# Shaping a nanobody for a Bacillaceae protein

The target is a Bacillaceae protein containing a pyridoxamine 5'-phosphate oxidase N-terminal domain, and the sequence may cover just one domain. Its site combines loop residues Ser99, Val100 and Lys130 through Asp133 with a helical surface bearing Gln135, Ala136, Asn139, Leu140 and Arg142.

Target: MANRVETYLIPALFEALQEDRLVTIATIDGESGNPAIHAISWIRALDEKLLRIAVHSRSRMVENLKHNPAVAIHLLANESAYSISGIGRILTERAADVSVQTAIIEIHVTEIRDVMFYGSKITSEPKHEKTYDEQAAKNLDRQVLEALRKGG

Starting nanobody: QVQLVESGGGSVQAGGSLRLSCAASGSISSSDSMGWYRQAPGKQRELVAAILFGDIILYADFVKGRFTISRDNAKNTVYLQMNSLKPEDTAVYYCKAILLKRGGRPKKYDYWGQGTQVTVSS

This is the structural model for those sequences.
Amino acid sequence: MANRVETYLIPALFEALQEDRLVTIATIDGESGNPAIHAISWIRALDEKLLRIAVHSRSRMVENLKHNPAVAIHLLANESAYSISGIGRILTERAADVSVQTAIIEIHVTEIRDVMFYGSKITSEPKHEKTYDEQAAKNLDRQVLEALRKGG
Amino acid sequence: QVQLVESGGGSVQAGGSLRLSCAASGSISSSDSMGWYRQAPGKQRELVAAILFGDIILYADFVKGRFTISRDNAKNTVYLQMNSLKPEDTAVYYCKAILLKRGGRPKKYDYWGQGTQVTVSS
């Protein structure tokens, strides 16, 4: 089996993270020590080792990262499944120009691993859609994208 | 299943104010999203303001603090207070409601009012 571990976002994953995309993120609960799973779509790769995400300020992810900065992102892309390990840092708990109370988290990538069984591939990726007003959703997404780009 | 009735439109001179109301009837809850769109002649209908999920307020960029959206849950009524009106605010203003039904797969239902004319003269 070929080595499927990298320390940087390979081009396919970097490109995949140039748009909003549904991903799963694991953090460590500071009280129980158990893994906690979150789903988010406000994510961007800024370069090959740097990601930023946006979550509601009251998300348990924010509290977990204050106690343990370790994160893992599960991404379905490039016909495979990847684990992106990193260290999370809260840039702000409340971005100034976003209509929803929004925390901005920066993630320094430490390891990327293709975790798909080599005899399998992903044939269809999950899709998601907003369940509220379409124009309001576009406006909110634009606000969040700007917050991701400027770090707050 | 939901009916929306707008009121409060009319003519006003630039710099003036108007308050639009949209009374909702039928199976609507305080957590459903409601908002205002507008359509000027020859243009596409555009969002003005919305209250999402009952509590998240979002405005279009062109509002720039001149308009305020609010909701009276007891009356199932959403309001748009429009101040410092400009001639370019001239349009038909439509109330919109979005209900999310979750019995199984979530399904979104859009409801529109009939519209109310706002005319701002120079």

All structures and binding effects here are computed estimates, untested by experiment. Numbering runs sequentially along each chain, without an antibody scheme. Replacements are always in the binder, and each design is compared with the template, the best design so far.

## Around the target's Tyr132 and Asp133

Q: What does S33E + I56L + K96L do?

A: It underperforms in silico, with no reliable pose. In the template, binder Ile56 packs against target Val100, and binder Lys96 forms a salt bridge with target Asp133. Removing that positive charge while adding an acid nearby may be unfavorable, but no replacement is isolated.

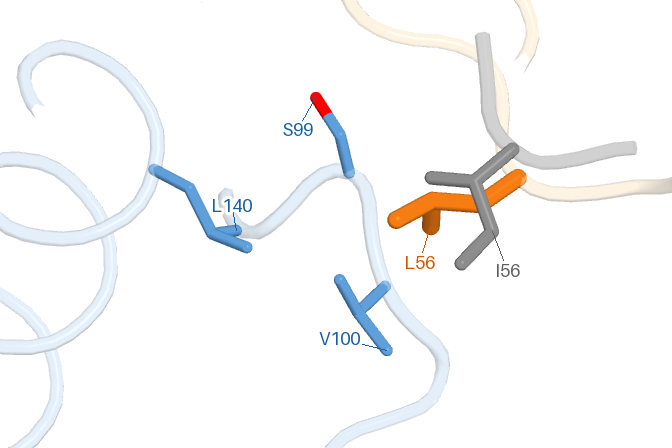
I56L near target Ser99, Val100 and Leu140, with the old side chain gray, the new one orange and the target blue. Dashes in these pictures mark polar contacts in a single prediction; a bond that most other predictions lack is treated as absent in the text.

Q: What about I98V in CDR3?

A: Predicted binding is much stronger, and this becomes the template. Valine, like isoleucine, rests against target Tyr132 and Asp133. The partners are unchanged, so one can only infer that a side chain one carbon shorter fits more comfortably.

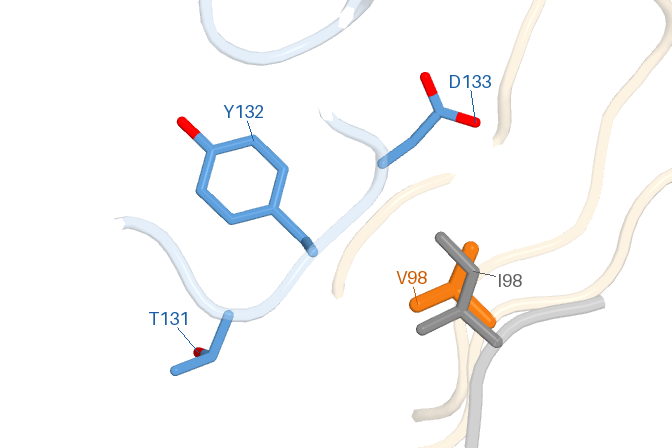
I98V beside target Thr131, Tyr132 and Asp133.

Q: How does S29G in CDR1 fare?

A: It is predicted to be neutral and is not kept. Neither residue holds a steady target contact, though binder Leu58 loses its packing on target Ser99.

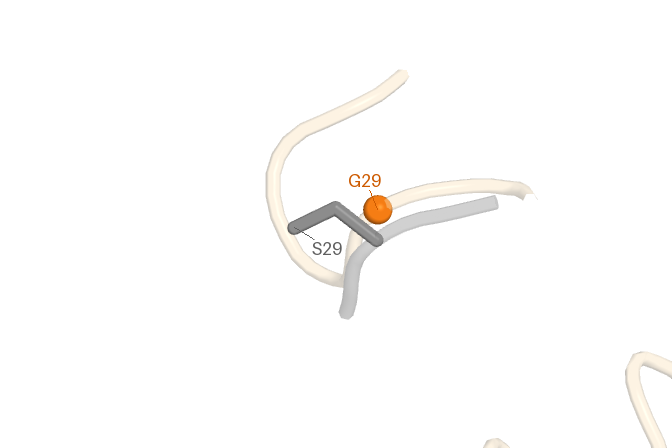
S29G, with no target residue close enough to draw.

Q: What happens with L52I in CDR2?

A: It outperforms in silico and is carried forward. Isoleucine keeps leucine's contact with target Tyr132 but leaves Ala136. Binder Ile56 gains target Ser99, and a backbone hydrogen bond from binder Tyr59 replaces Leu58's packing on target Asn139. Branching nearer the backbone may reseat CDR2.

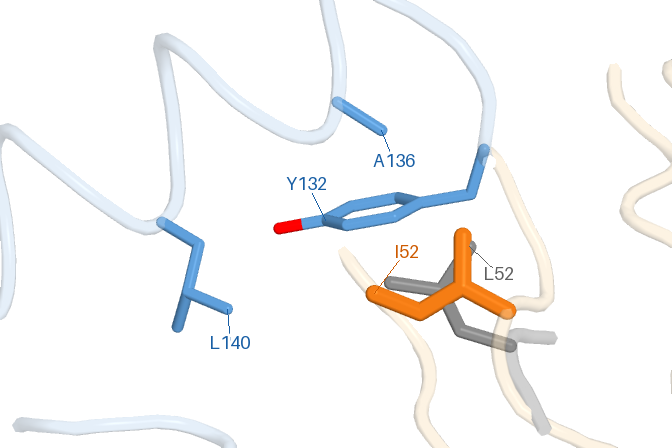
L52I with target Tyr132, Ala136 and Leu140.

## CDR3, CDR1 and the target's Thr131

Q: What follows from I57K + L99I + L100V + P106I?

A: The set is predicted to be beneficial and joins the template. Binder Val100 keeps leucine's packing on target Thr131, which Ile106 now brushes. Binder Lys57 still only grazes target Ser99, and Ile99 makes no steady contact. Binder Lys108 gains a hydrogen bond to the target's Tyr132 backbone. CDR3 may sit better, though the credit cannot be divided.

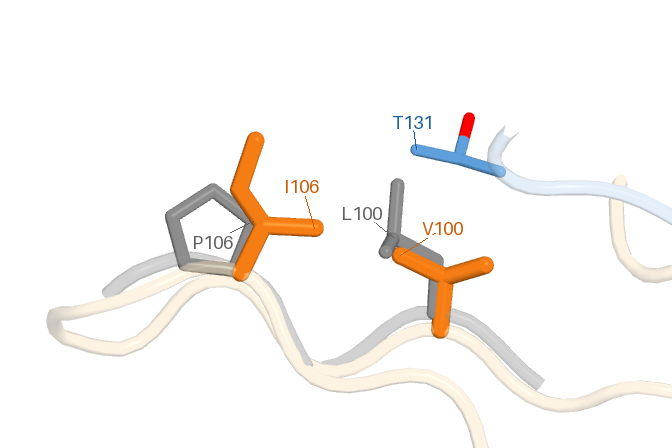
L100V and P106I near target Thr131.

Q: How does S33K in CDR1 compare?

A: Predicted binding is much weaker, so serine stays. Serine lightly touches target Tyr132 and Asp133. Lysine packs on Tyr132 and hydrogen-bonds to the target's Thr131 backbone, but binder Ile56 loses target Val100. The long side chain may gain its contacts by displacing the binder.

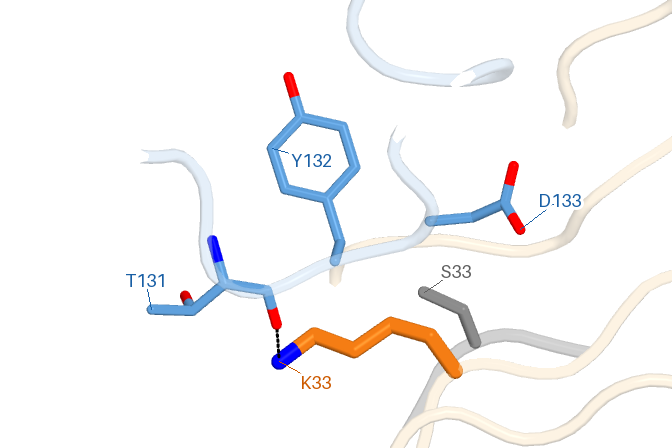
S33K beside target Thr131, Tyr132 and Asp133.

Q: What is the effect of I52D + I106T + K108Y?

A: It underperforms badly in silico, yielding no trustworthy pose. Aspartate puts a charge where binder Ile52 meets target Tyr132. Tyrosine replaces binder Lys108, which packs on target Thr131, bonds to the Tyr132 backbone and pairs with Glu134. Either could be costly, and the lighter Thr131 contact at binder position 106 is altered too.

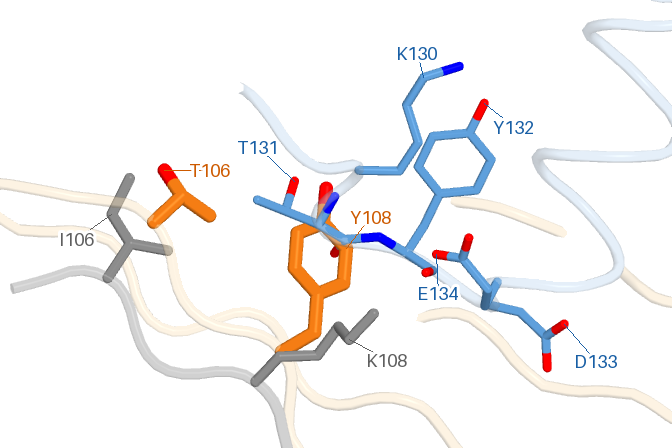
K108Y and I106T, laid onto the template's pose, near target Lys130 through Glu134.

## CDR2 between the target's loops and helix

Q: Where does I52R + K57E + L58F + Y59S lead?

A: It is predicted to be strongly deleterious. Binder Glu57 gains a backbone hydrogen bond with target Ser99 and packs on Tyr132, while Phe58 adds target Asn139. However, Arg52 only skims Tyr132, Ser59 loses the Asn139 bond, and binder Phe53 and Ile56 lose their packing. The lost nonpolar contacts may outweigh the gains.

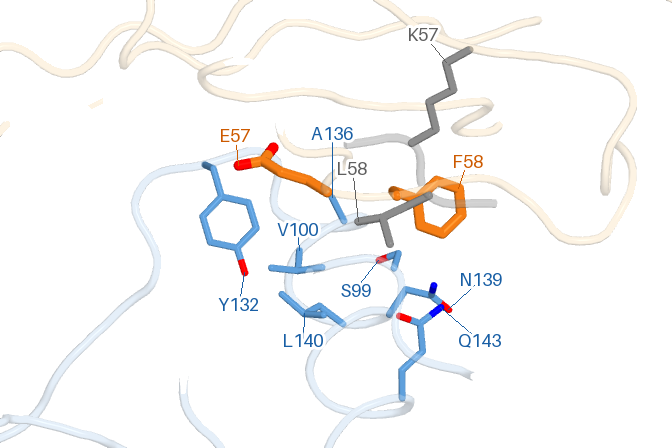
L58F and K57E near target Ser99, Val100, Tyr132, Ala136 and Asn139.

Q: And I52Y alone?

A: Predicted binding is far weaker. Tyrosine touches target Tyr132 and adds Ala136, but the hydrogen bonds from binder Tyr59 to target Asn139 and binder Lys108 to target Tyr132 disappear. The ring is probably too bulky here.

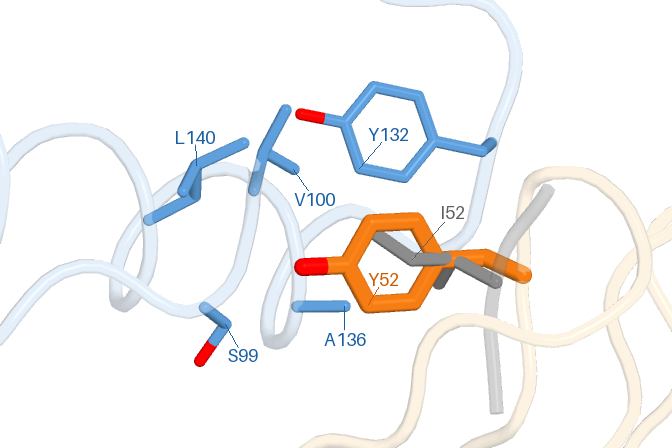
I52Y among target Ser99, Val100, Tyr132, Ala136 and Leu140.

Q: What does Y59F in CDR2 change?

A: Predicted binding is about the same, and the template stands. The bond to target Asn139 uses the binder's backbone, so it survives removal of the hydroxyl.

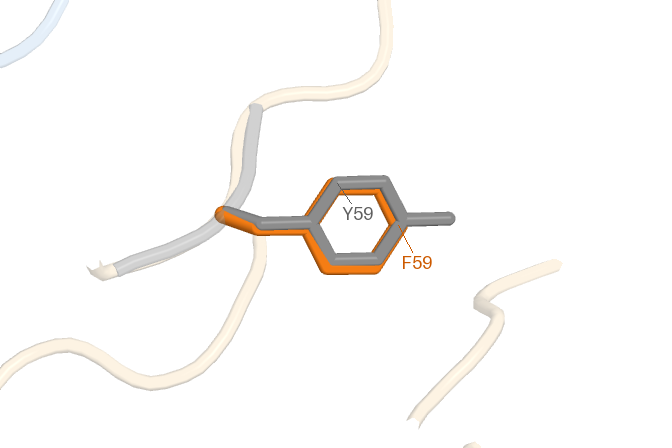
Y59F, with no target residue near enough to show.

Q: How does A50V + I52F + L58R + R102K turn out?

A: It underperforms by a wide margin in silico. Binder Val50 packs on target Asp133, Phe52 adds Ala136, Arg58 trades Ala136 for Asn139, and Lys102 loses a faint Thr131 contact. Binder Ile56 leaves target Val100, Tyr59 loses its bond, and Lys96 stops packing on Asp133. Crowding at 52 would echo I52Y, but remains only one possible cause.

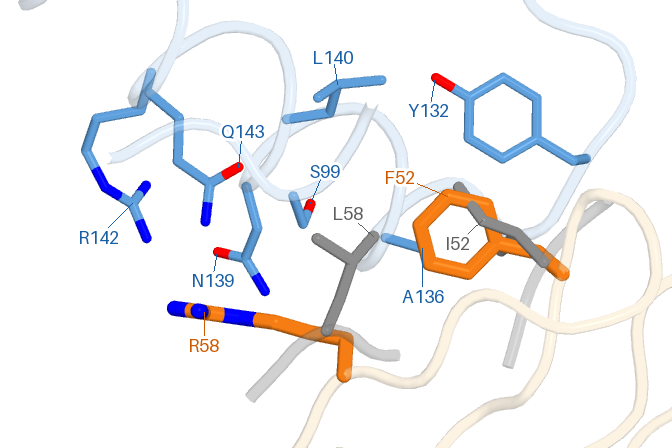
L58R and I52F near target Tyr132, Ala136, Asn139 and Arg142.

Q: What comes of S33R + I56L + L58F?

A: The combination is predicted to be highly deleterious, and no dependable pose emerges. In the template, binder Ile56 covers target Ser99 and Val100, and Leu58 meets Ala136. Arginine at 33 may crowd the interface as lysine seems to, though the other replacements could contribute.

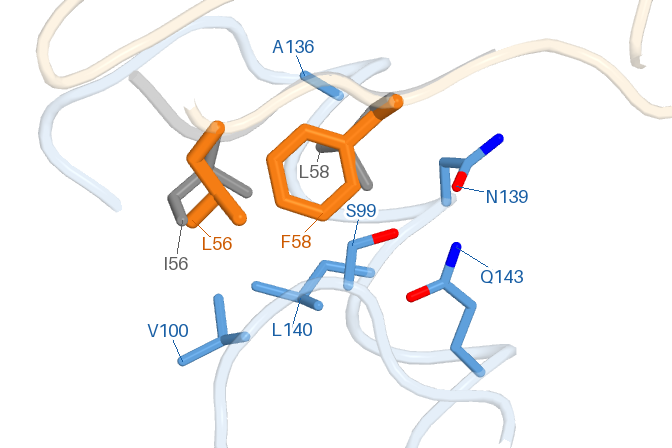
L58F and I56L, laid onto the template's pose, near target Ser99, Val100, Ala136 and Leu140.

Q: What about M34I + I56V + L58I?

A: Predicted binding is stronger, making this the new template. Binder Val56 retains target Ser99 and Val100, while Ile58 extends beyond Ala136 to Asn139 and Leu140. Position 34 still has no steady contact. Binder Phe53 gains target Val100, and Lys57 makes a backbone hydrogen bond with Ser99. Closer CDR2 packing may offset the loss of Lys96's packing on target Asp133 and Lys108's bonds to Tyr132 and Glu134.

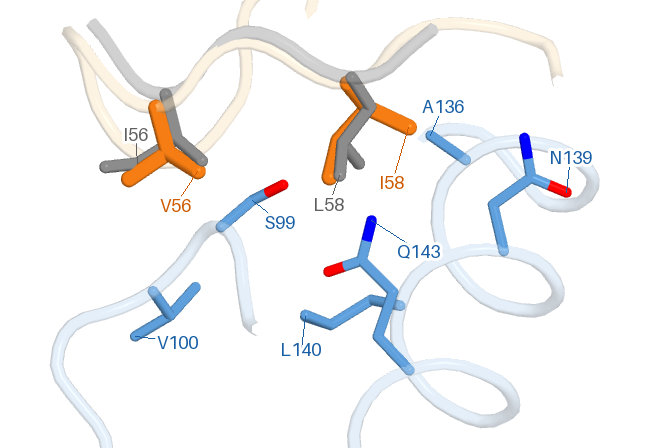
L58I and I56V with target Ser99, Val100, Ala136, Asn139 and Leu140.

## Across the binder's loops

Q: How does S31N + I58L + K96I perform?

A: It is predicted to be deleterious. Binder Leu58 keeps the helix contacts and adds target Ser99, while Asn31 loses a light touch on Thr131. Binder Lys57 loses its Ser99 bond, and Lys108 shifts its hydrogen bond from target Lys130 to Tyr132. Binder Ile96 cannot form the salt bridge with target Asp133, a plausible but unisolated cause.

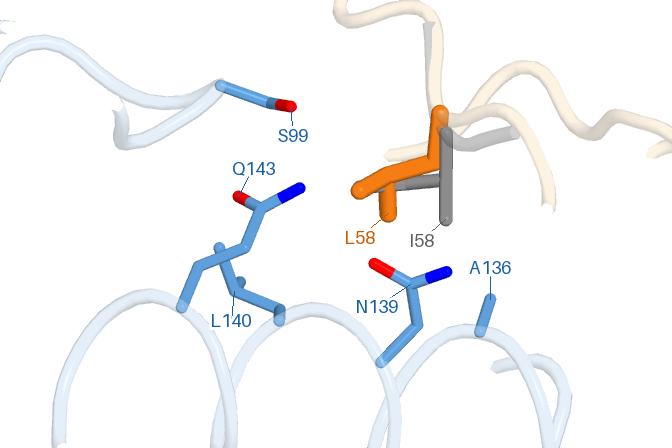
I58L near target Ser99, Ala136, Asn139 and Leu140.

Q: What happens with K57N in CDR2?

A: It is level with the template in silico and is not adopted. The backbone hydrogen bond with target Ser99 fades to a light touch, suggesting that neither it nor the positive charge matters much.

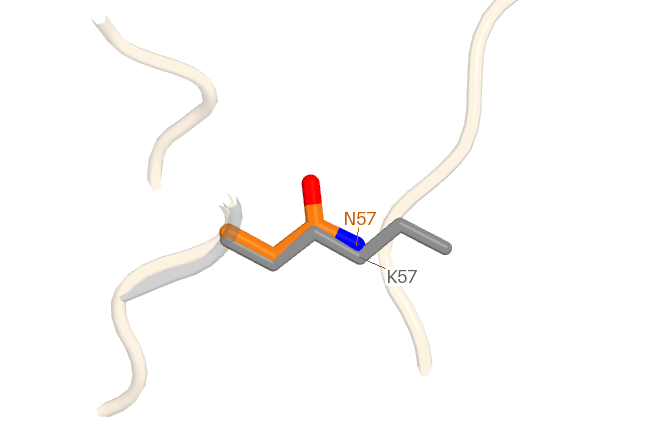
K57N, with no target residue close enough to appear.

Q: What does I52P + V56I + Y59F + V100I do?

A: Predicted binding is much weaker. All four positions keep their target partners, so their contacts explain little. Binder Ser33 exchanges a hydrogen bond to the target's Asp133 backbone for packing on Tyr132, and Lys108 bonds to the Tyr132 backbone. Proline may strain CDR2, but that is conjecture.

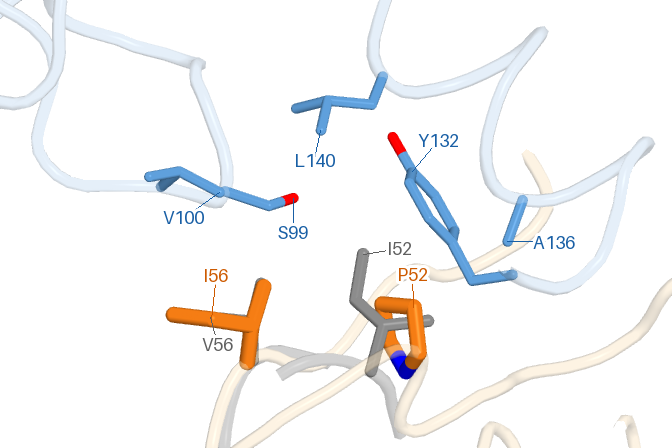
V56I and I52P near target Ser99, Val100, Tyr132, Ala136 and Leu140.

## The whole interface

The best design carries M34I + L52I + I56V + I57K + L58I + I98V + L99I + L100V + P106I. It far outperforms the start in silico, with a confidently modeled interface.

Its sequence: QVQLVESGGGSVQAGGSLRLSCAASGSISSSDSIGWYRQAPGKQRELVAAIIFGDVKIYADFVKGRFTISRDNAKNTVYLQMNSLKPEDTAVYYCKAVIVKRGGRIKKYDYWGQGTQVTVSS

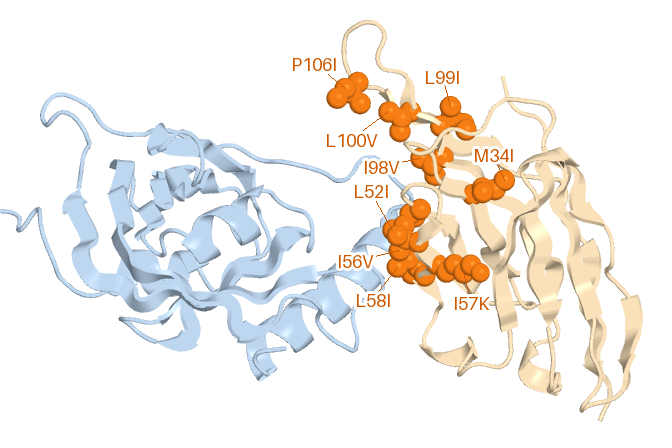
The final complex, with the target pale blue, the binder pale orange and side chains that differ from the start as orange spheres.

The predictions favor compact, branched hydrophobic side chains at binder positions 52 and 98, against target Tyr132, where Ile52 and Val98 each help on their own. Binder Val56 against target Ser99 and Val100, Ile58 against the helix, and Val100 against Thr131 fit this pattern, although they arrive in groups. Binder Phe53 adds aromatic packing on target Tyr132 and Val100.

The favored polar arrangement keeps a small Ser33, Tyr37 and a positive Lys96 around target Asp133. Binder Asp61 pairs with target Arg142, Lys108 bonds to the Lys130 backbone, and Leu47 packs on Gln135 and Ala136. The conservative replacements at binder positions 29, 57 and 59 are tolerated.

The predictions argue against lysine at 33 and tyrosine at 52. With less certainty, they also disfavor other charged residues at 33, phenylalanine, charge or proline at 52, bulky residues at 58, and removing Lys96 or Lys108. Fit appears to matter more than added contacts.